# A minibinder against a Chryseobacterium TPM domain

The target is a TPM domain-containing protein from an unclassified Chryseobacterium.

Target sequence: MRFSLILLVFALLACKPASNEAVLPSEFQFEKQIGYVNDFTDILTMEQENKLEKIFSDYDLSSTNELGVLTIDSITPFTDINKFGDAVLNDWRFGKDDKFNGLLIIISPKERQASIRFGSGIQKYISDKEAKTIMDQVLIPEFKNENYYSGVLNAVKVIKQKLDKKTDEL

Starting binder: MPKDMSEEELKKKFEEENEKMKKENPDYDKKFSPLATIIYWPDEDDEDGDGYDLYYIDSKGNFHKEHIKDKK

Computed backbone of the complex, before any changes:
């Protein structure tokens, strides 16, 4: 009696470690995080990248909030850029582990889609409706004109203002 | 808009990815915003140039498609 049905079930479950990974196929790997600014599509100049990187790193230091940008050609094998972005936040561990305070602006210029993904620590200060308004009124108007830097910079100013305003109220 | 995929195919994939994420990440709803917006903006040559499209899964797991016209 070396192979009970219960032992076979446990062995099969123990042999499926890939089931603990998010929505990813076993061979998929995310791009490696470069910094706060991760422009894999070259839509930012080096000067623009350096300016944003300094803004984000200074804000992390002063507030603990981790803000960033990811640009990518394709979100394959994902179809839903929101799920892609959440998986990136998890894989990079973007934000503080005990605060869930990462926010990532994700842009696919080739696929003409974007999203703002953030952890629950940010949601306390920026509602989903407010994030939609930033996308609709700040990001997308600039992105339609290929003004990616201006769009990101202006959105970050609004995001920081909302995060700082809640802190002042404490 | 993904041009090589019907709305029915898109809806199915969004629902599948949502269920898979929740199944594989039991704390998913505690960690991330449930209502993030996907915005597709038109190509400069597209006939849909009067606005943009929204696709998302709501907090109940329902798929939504909305077309938003530019403000006049």
């Amino acid at each position: 009696m070396r192979f009970s049905l219960i032992l076979l079930v446990f062995a099969l479950l123990a042999c499926k470690p890939a089931s603990n990974e998010a929505v990813l196929p076993s061979e998929f790997q995310f791009e490696k995080q470069i910094g706060y600014v991760n422009d894999f599509t070259d839509i930012l100049t080096m000067e623009q990248e350096n300016k944003l990187e300094k803004i984000f790193s200074d804000y992390d230091l002063s507030s603990t909030n981790e803000l960033g940008v990811l640009t990518i050609d394709s979100i394959t094998p994902f179809t839903d850029i929101n799920k892609f972005g959440d998986a990136v936040l998890n894989d990079w561990r973007f934000g503080k582990d005990d605060k869930f305070n990462g926010l990532l602006i994700i842009i696919s210029p080739k696929e003409r889609q974007a999203s703002i993904r953030f952890g629950s620590g940010i949601q306390k200060y920026i509602s989903d409706k407010e994030a939609k308004t930033i996308m609709d009124q700040v990001l997308i108007p600039e992105f339609k004109n290929e003004n990616y830097y201006s769009g990101v910079l202006n959105a970050v100013k609004v995001i920081k203002q909302k995060l700082d305003k809640k802190t002042d109220e404490l | 808009m993904p041009k090589d995929m019907s709305e029915e195919e898109l809806k199915k994939k969004f629902e599948e990815e949502n269920e898979k994420m929740k199944k594989e990440n039991p704390d998913y709803d505690k960690k991330f915003s449930p209502l993030a917006t996907i915005i597709y903006w038109p190509d400069e040559d597209d006939e849909d140039g009067d606005g943009y499209d929204l696709y998302y899964i709501d907090s109940k797991g329902n798929f939504h498609k909305e077309h938003i016209k530019d403000k006049k």

Every structure and binding effect described here was computed, not measured.

## The first helix and the chain ends

Trial 1 changed binder Glu17 to Phe and Lys31 to Ile, and the predicted effect was strongly negative. The complex could no longer be modelled reliably. Glu17 had hydrogen-bonded to target Thr79 and to the backbone of Thr79 and Asp80, which a phenyl ring cannot do. Lys31 had rested against target Phe100 and paired its backbone with Ser120. Either substitution could have been responsible.

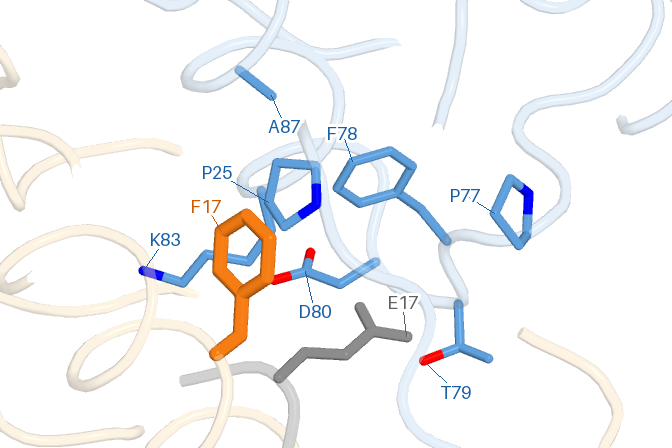
Binder Glu17 to Phe near target Phe78, Thr79 and Asp80, with the old side chain gray, the new one orange and target residues blue. Each close-up shows one of several predicted models, with close polar atoms joined by dashes; some don't hold up in repeat predictions, and the text doesn't count them.

Trial 2, Pro2 to Ile with Ile68 to Lys, came out ahead in the prediction and became the running best. Neither position had held a steady contact. Ile2 now reached target Gln113, while Lys68 sat near the like-charged target Lys132, which gained a salt bridge to binder Glu66. Binder Tyr40 also shifted from target Gln113 to Arg112.

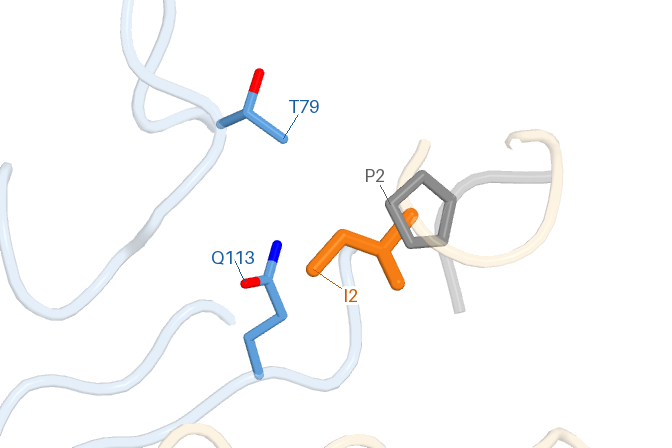
Binder Pro2 to Ile, with target Thr79 and Gln113.

With Phe14 to Leu in trial 3, the binder was predicted to bind more weakly. The ring had covered target Thr79 and Asp80, but leucine reached only Asp80, and binder Glu17 ended up near that same negative charge. The smaller side chain probably filled this patch less well.

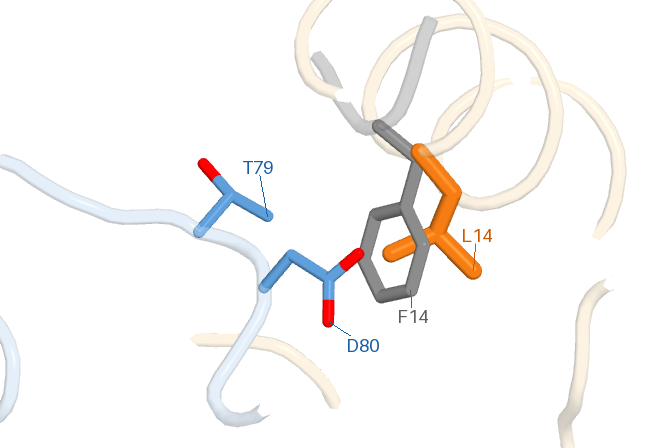
Binder Phe14 to Leu, with target Thr79 and Asp80.

## The strands and their flanking loops

Trial 4 took Ile38 to Lys and fell far behind in the prediction, with no dependable placement of the binder. Ile38, on the first strand, had lain against target Asp80 and Ile81. The nearby aspartate might seem to invite a lysine, but the position probably needed a compact, nonpolar, β-branched residue that suited both the strand and Ile81.

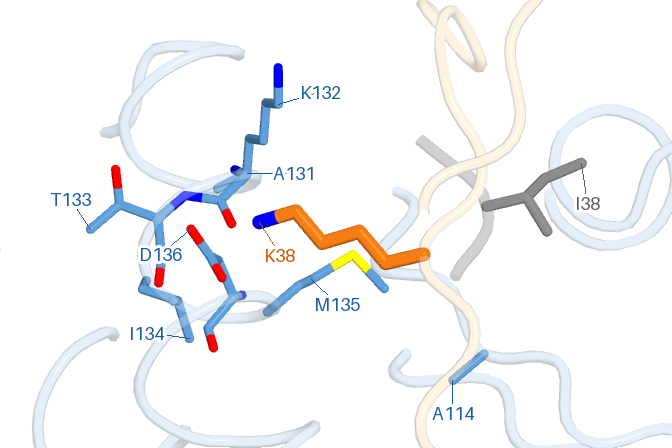
Binder Ile38 to Lys, laid onto the earlier pose, with target Ala114, Lys132, Met135 and Asp136.

Pro34 to Glu and Trp41 to Phe, in trial 5, had a large negative predicted effect and left the binding mode uncertain. Pro34 had only grazed target Gln123 and Asp128. Trp41 had paired its backbone with target Arg112 and nestled among Arg112, Gln113, Ala114, Ile140, Phe143 and Lys144. A smaller ring may have underfilled that pocket, though an acid near Asp128 could also have hurt.

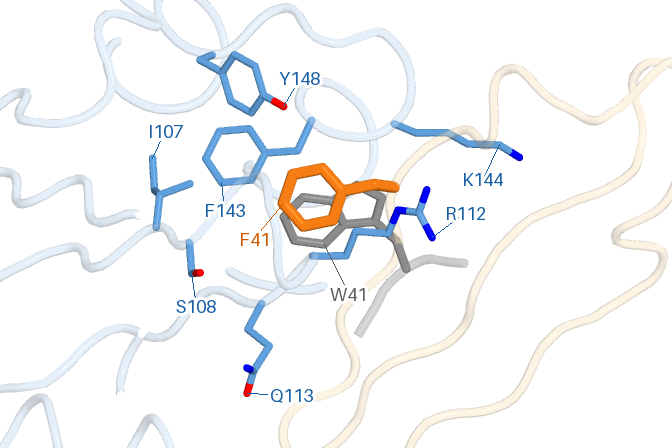
Binder Trp41 to Phe, with target Arg112, Gln113, Phe143 and Lys144.

Trial 6, Lys68 to Ser, left predicted binding essentially unchanged and was not carried forward. Serine removed the like-charge pairing with target Lys132 and formed no lasting contact. Lysine thus seemed dispensable here, hinting that the gain in trial 2 came from Ile2 or from removing Ile68.

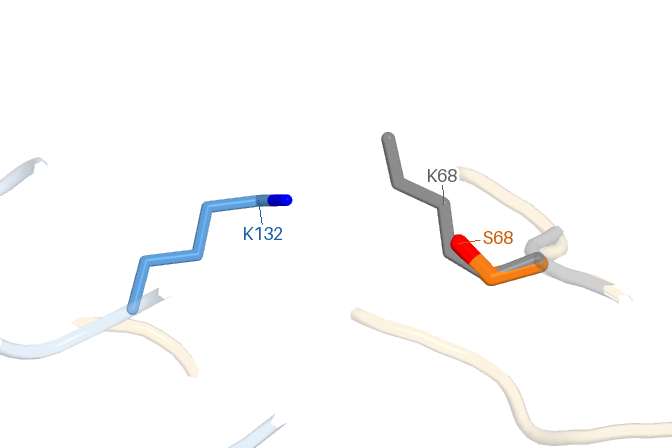
Binder Lys68 to Ser, with target Lys132.

## Aromatic side chains on the helix, loop and sheet

In trial 7, Phe14 to Tyr came out far behind in the prediction. The ring left target Thr79 and merely brushed Asp80 and Lys83, and binder Ser33 lost its hydrogen bond to target Asp128. Taken with the leucine result, this suggested a site that fitted phenylalanine closely and accommodated a hydroxyl poorly.

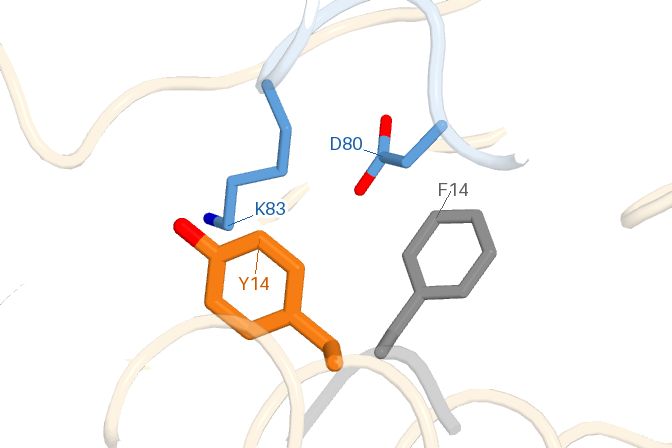
Binder Phe14 to Tyr, the old binder laid onto the new pose, with target Asp80 and Lys83.

Trial 8 replaced Tyr28 with Pro, and the binder was predicted to bind much more weakly, without a trustworthy pose. The tyrosine had leaned on target Lys83 and Asp86 and hydrogen-bonded to the latter. Proline offers neither the reach nor the hydroxyl, and may also have distorted the loop.

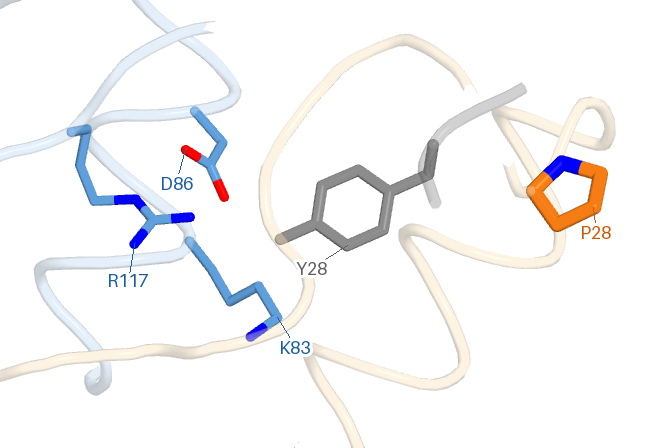
Binder Tyr28 to Pro, laid onto the earlier pose, with target Lys83, Asp86 and Arg117.

The predicted effect of trial 9, Lys13 to Glu with Tyr52 to Asn, was negative. Position 13 kept its contact with target Thr79. Tyr52 had covered target Asp136 and Ile140 and hydrogen-bonded to Asp136, whereas asparagine bonded to Lys144 instead. Losing the aromatic cover was a plausible cost, though the charge reversal was not tested separately.

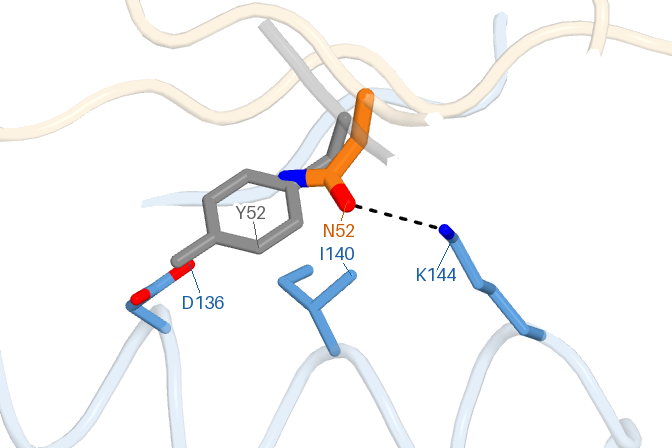
Binder Tyr52 to Asn, with target Asp136, Ile140 and Lys144.

## Around target Lys83 and Lys132

Trial 10 combined Thr37 to Asp with Glu66 to Asp and finished far behind in the prediction. Position 37 stayed against target Lys132 but lost Met135, and its backbone hydrogen bond moved from Ser115 to Asn82. Asp66 kept the salt bridge to Lys132 but came close to target Asp136. Disturbed strand pairing and charge repulsion could both have contributed.

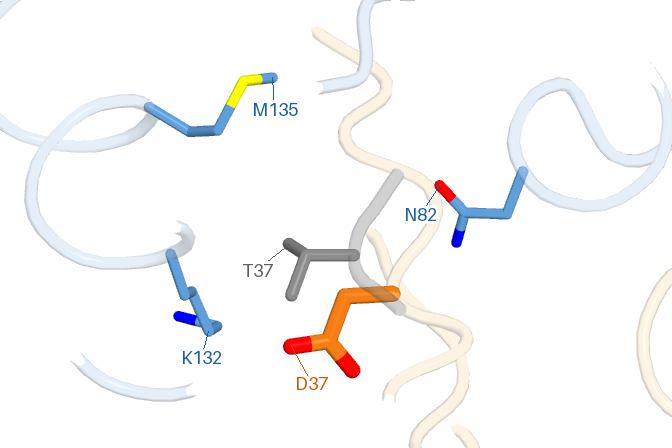
Binder Thr37 to Asp, with target Asn82, Lys132 and Met135.

Asn18 to Gly, in trial 11, had a positive predicted effect and gave the new running best. The asparagine had touched and hydrogen-bonded to target Lys83, which glycine hardly reached. However, binder Met21 gained contact with target Asp86, and the backbones of binder Ser33 and Leu35 bonded to target Phe118 and Arg117. Removing the side chain may have let the binder settle differently, although Tyr28 and Ile38 each lost a contact.

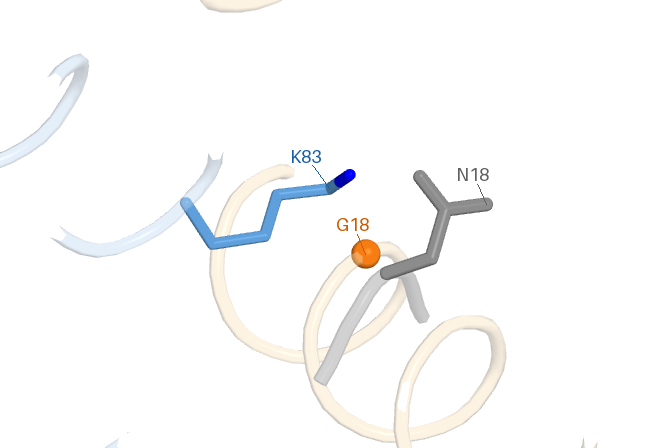
Binder Asn18 to Gly, with target Lys83.

Trial 12 made Leu35 to Ala and Glu66 to Gln, was predicted to bind more tightly, and took over as the running best. Alanine retained leucine's backbone bond to target Arg117 and its contact with Asp128, while glutamine gave up the salt bridge to Lys132. Binder Phe32 spread onto target Phe118 and Gly119, and Tyr28 regained Lys83, but hydrogen bonds to Asn90 and Phe118 disappeared. Better loop packing may have outweighed the polar losses, though neither substitution could be credited alone.

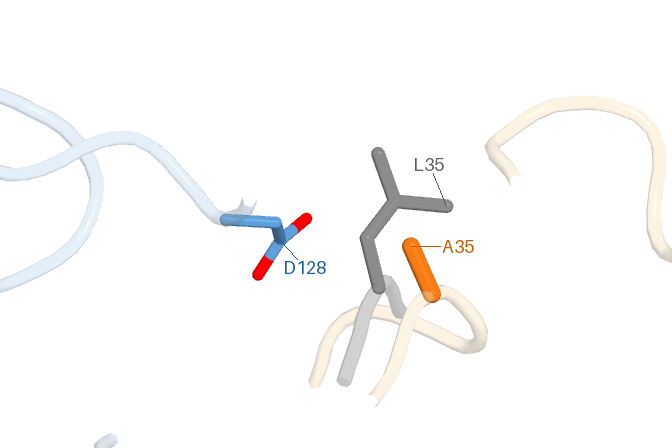
Binder Leu35 to Ala, with target Asp128.

## The helix, the sheet and the loop between them

Trial 13, Glu17 to Phe with Ile38 to Tyr, was predicted to bind far more weakly, and no convincing complex emerged. As in trial 1, the hydrogen bonds from Glu17 to target Thr79 and Asp80 could not be kept, and now a bulky ring also replaced the isoleucine beside target Ile81. Both trials cast suspicion on Phe17 without isolating it.

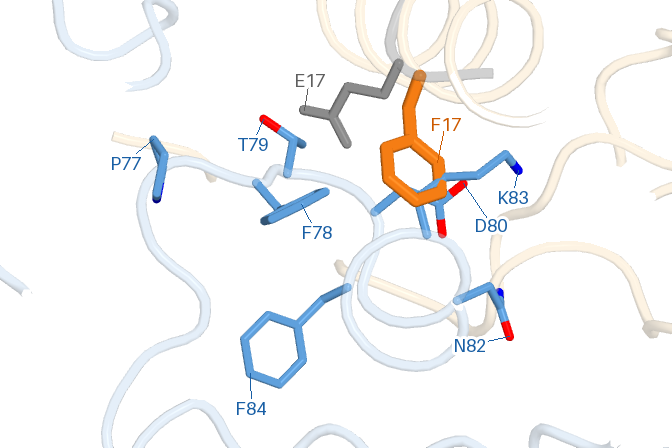
Binder Glu17 to Phe, laid onto the earlier pose, with target Phe78, Thr79, Asp80 and Lys83.

Asp46 to Gly and Tyr56 to Asn put trial 14 far behind in the prediction. Position 46 had no steady contact before or after, while position 56 lost its hold on target Lys132. The binder shifted, pulling its Phe32 off target Phe118 and Gly119 and breaking the bond between its Ser33 and target Asp128. Tyr56 may have braced the sheet, or glycine may have loosened the fold.

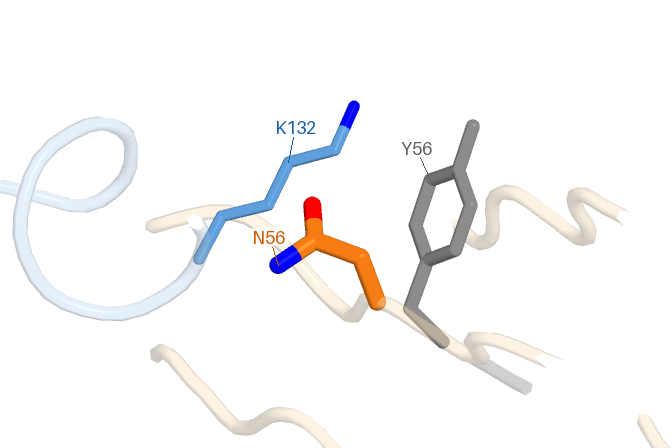
Binder Tyr56 to Asn, with target Lys132.

For trial 15, Phe32 to Tyr with Ile38 to Pro, the predicted effect was strongly negative and the pose unreliable. Phe32 had been enclosed by target Asp86, Leu89, Asn90, Phe118 and Gly119, perhaps leaving no room for a hydroxyl. Proline, lacking an amide hydrogen, could equally have disrupted the strand beside target Ile81.

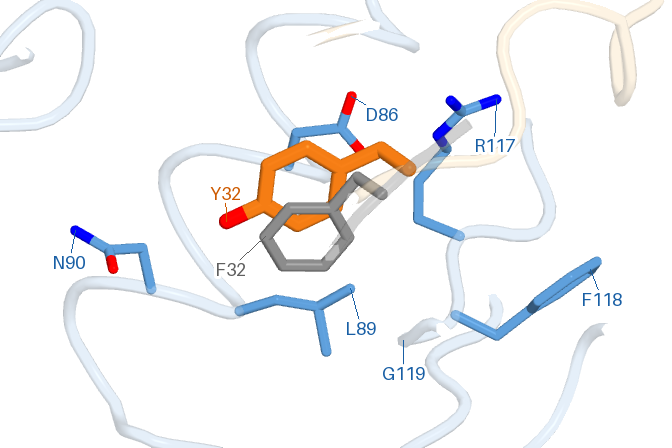
Binder Phe32 to Tyr, with target Asp86, Leu89, Asn90, Phe118 and Gly119.

Trial 16 changed Ala36 to Leu and Asp43 to Phe, and the design dropped far behind in the prediction, with no well-defined complex. Ala36 had sat against target Asn82, whereas Asp43 had only skimmed Arg112. Crowding at position 36 was a reasonable guess, but the contacts did not settle it.

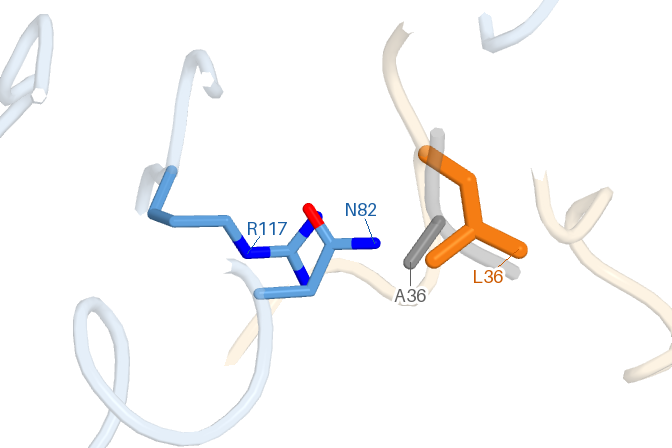
Binder Ala36 to Leu, with target Asn82 and Arg117.

With Phe14 to Met and Ser33 to Tyr, trial 17 was predicted to bind much more weakly and could not be placed with confidence. Methionine removed the ring that had covered target Thr79 and Asp80. Ser33 had bonded to target Asp128 and, through its backbone, to Arg117, a geometry that the much larger tyrosine probably could not match.

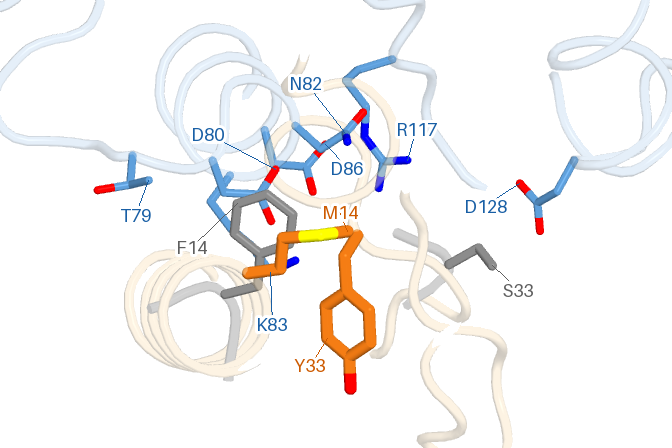
Binder Ser33 to Tyr and Phe14 to Met, laid onto the earlier pose, with target Thr79, Asp80, Arg117 and Asp128.

## The resulting interface

The best design overall was that of trial 12, carrying Pro2 to Ile, Asn18 to Gly, Leu35 to Ala, Glu66 to Gln and Ile68 to Lys. It came out far ahead of the start in the prediction, with a confidently modelled interface. In that model binder Lys68 formed a salt bridge with target Asp136, and Ile2 no longer held a steady contact.

Final binder: MIKDMSEEELKKKFEEEGEKMKKENPDYDKKFSPAATIIYWPDEDDEDGDGYDLYYIDSKGNFHKQHKKDKK

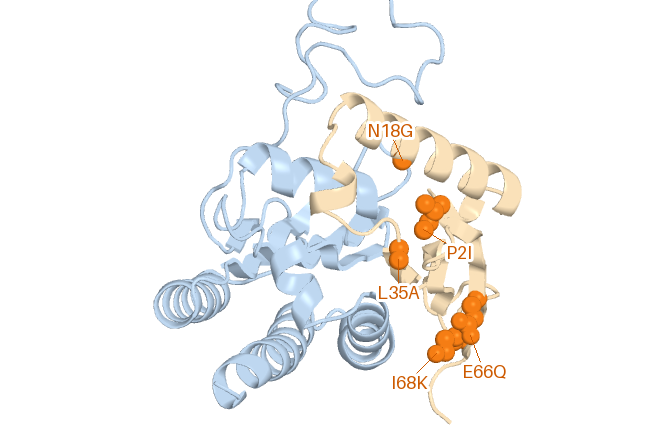
The whole final complex, with the target pale blue, the binder pale orange and the side chains that differ from the start as orange spheres.

## What the target wants from a binder

The predictions favored a binder strand, residues 36 to 41, running along target Arg112 to Ser115, with nonpolar Ile38 against target Ile81 and Ile39 against Met135, Leu139 and Ile140. They also favored Phe14 over target Thr79 and Asp80, and Tyr28 hydrogen-bonded to target Asp86. Single substitutions supported keeping Phe14, Tyr28 and Ile38.

Contacts and paired substitutions argued, less directly, for a hydrogen-bond acceptor at binder position 17, large aromatics at 32, 41, 52 and 56, threonine at 37, and small residues at 33 and 36. Glycine was preferred to asparagine at 18, and alanine at 35 did well alongside a neutral residue at 66.

The changes to avoid, by these predictions, were charge or proline in the first strand, added bulk at 33 or 36, and even conservative swaps of the closely fitted rings. An individual hydrogen bond or salt bridge was not always worth keeping, since two of the predicted gains came while giving one up.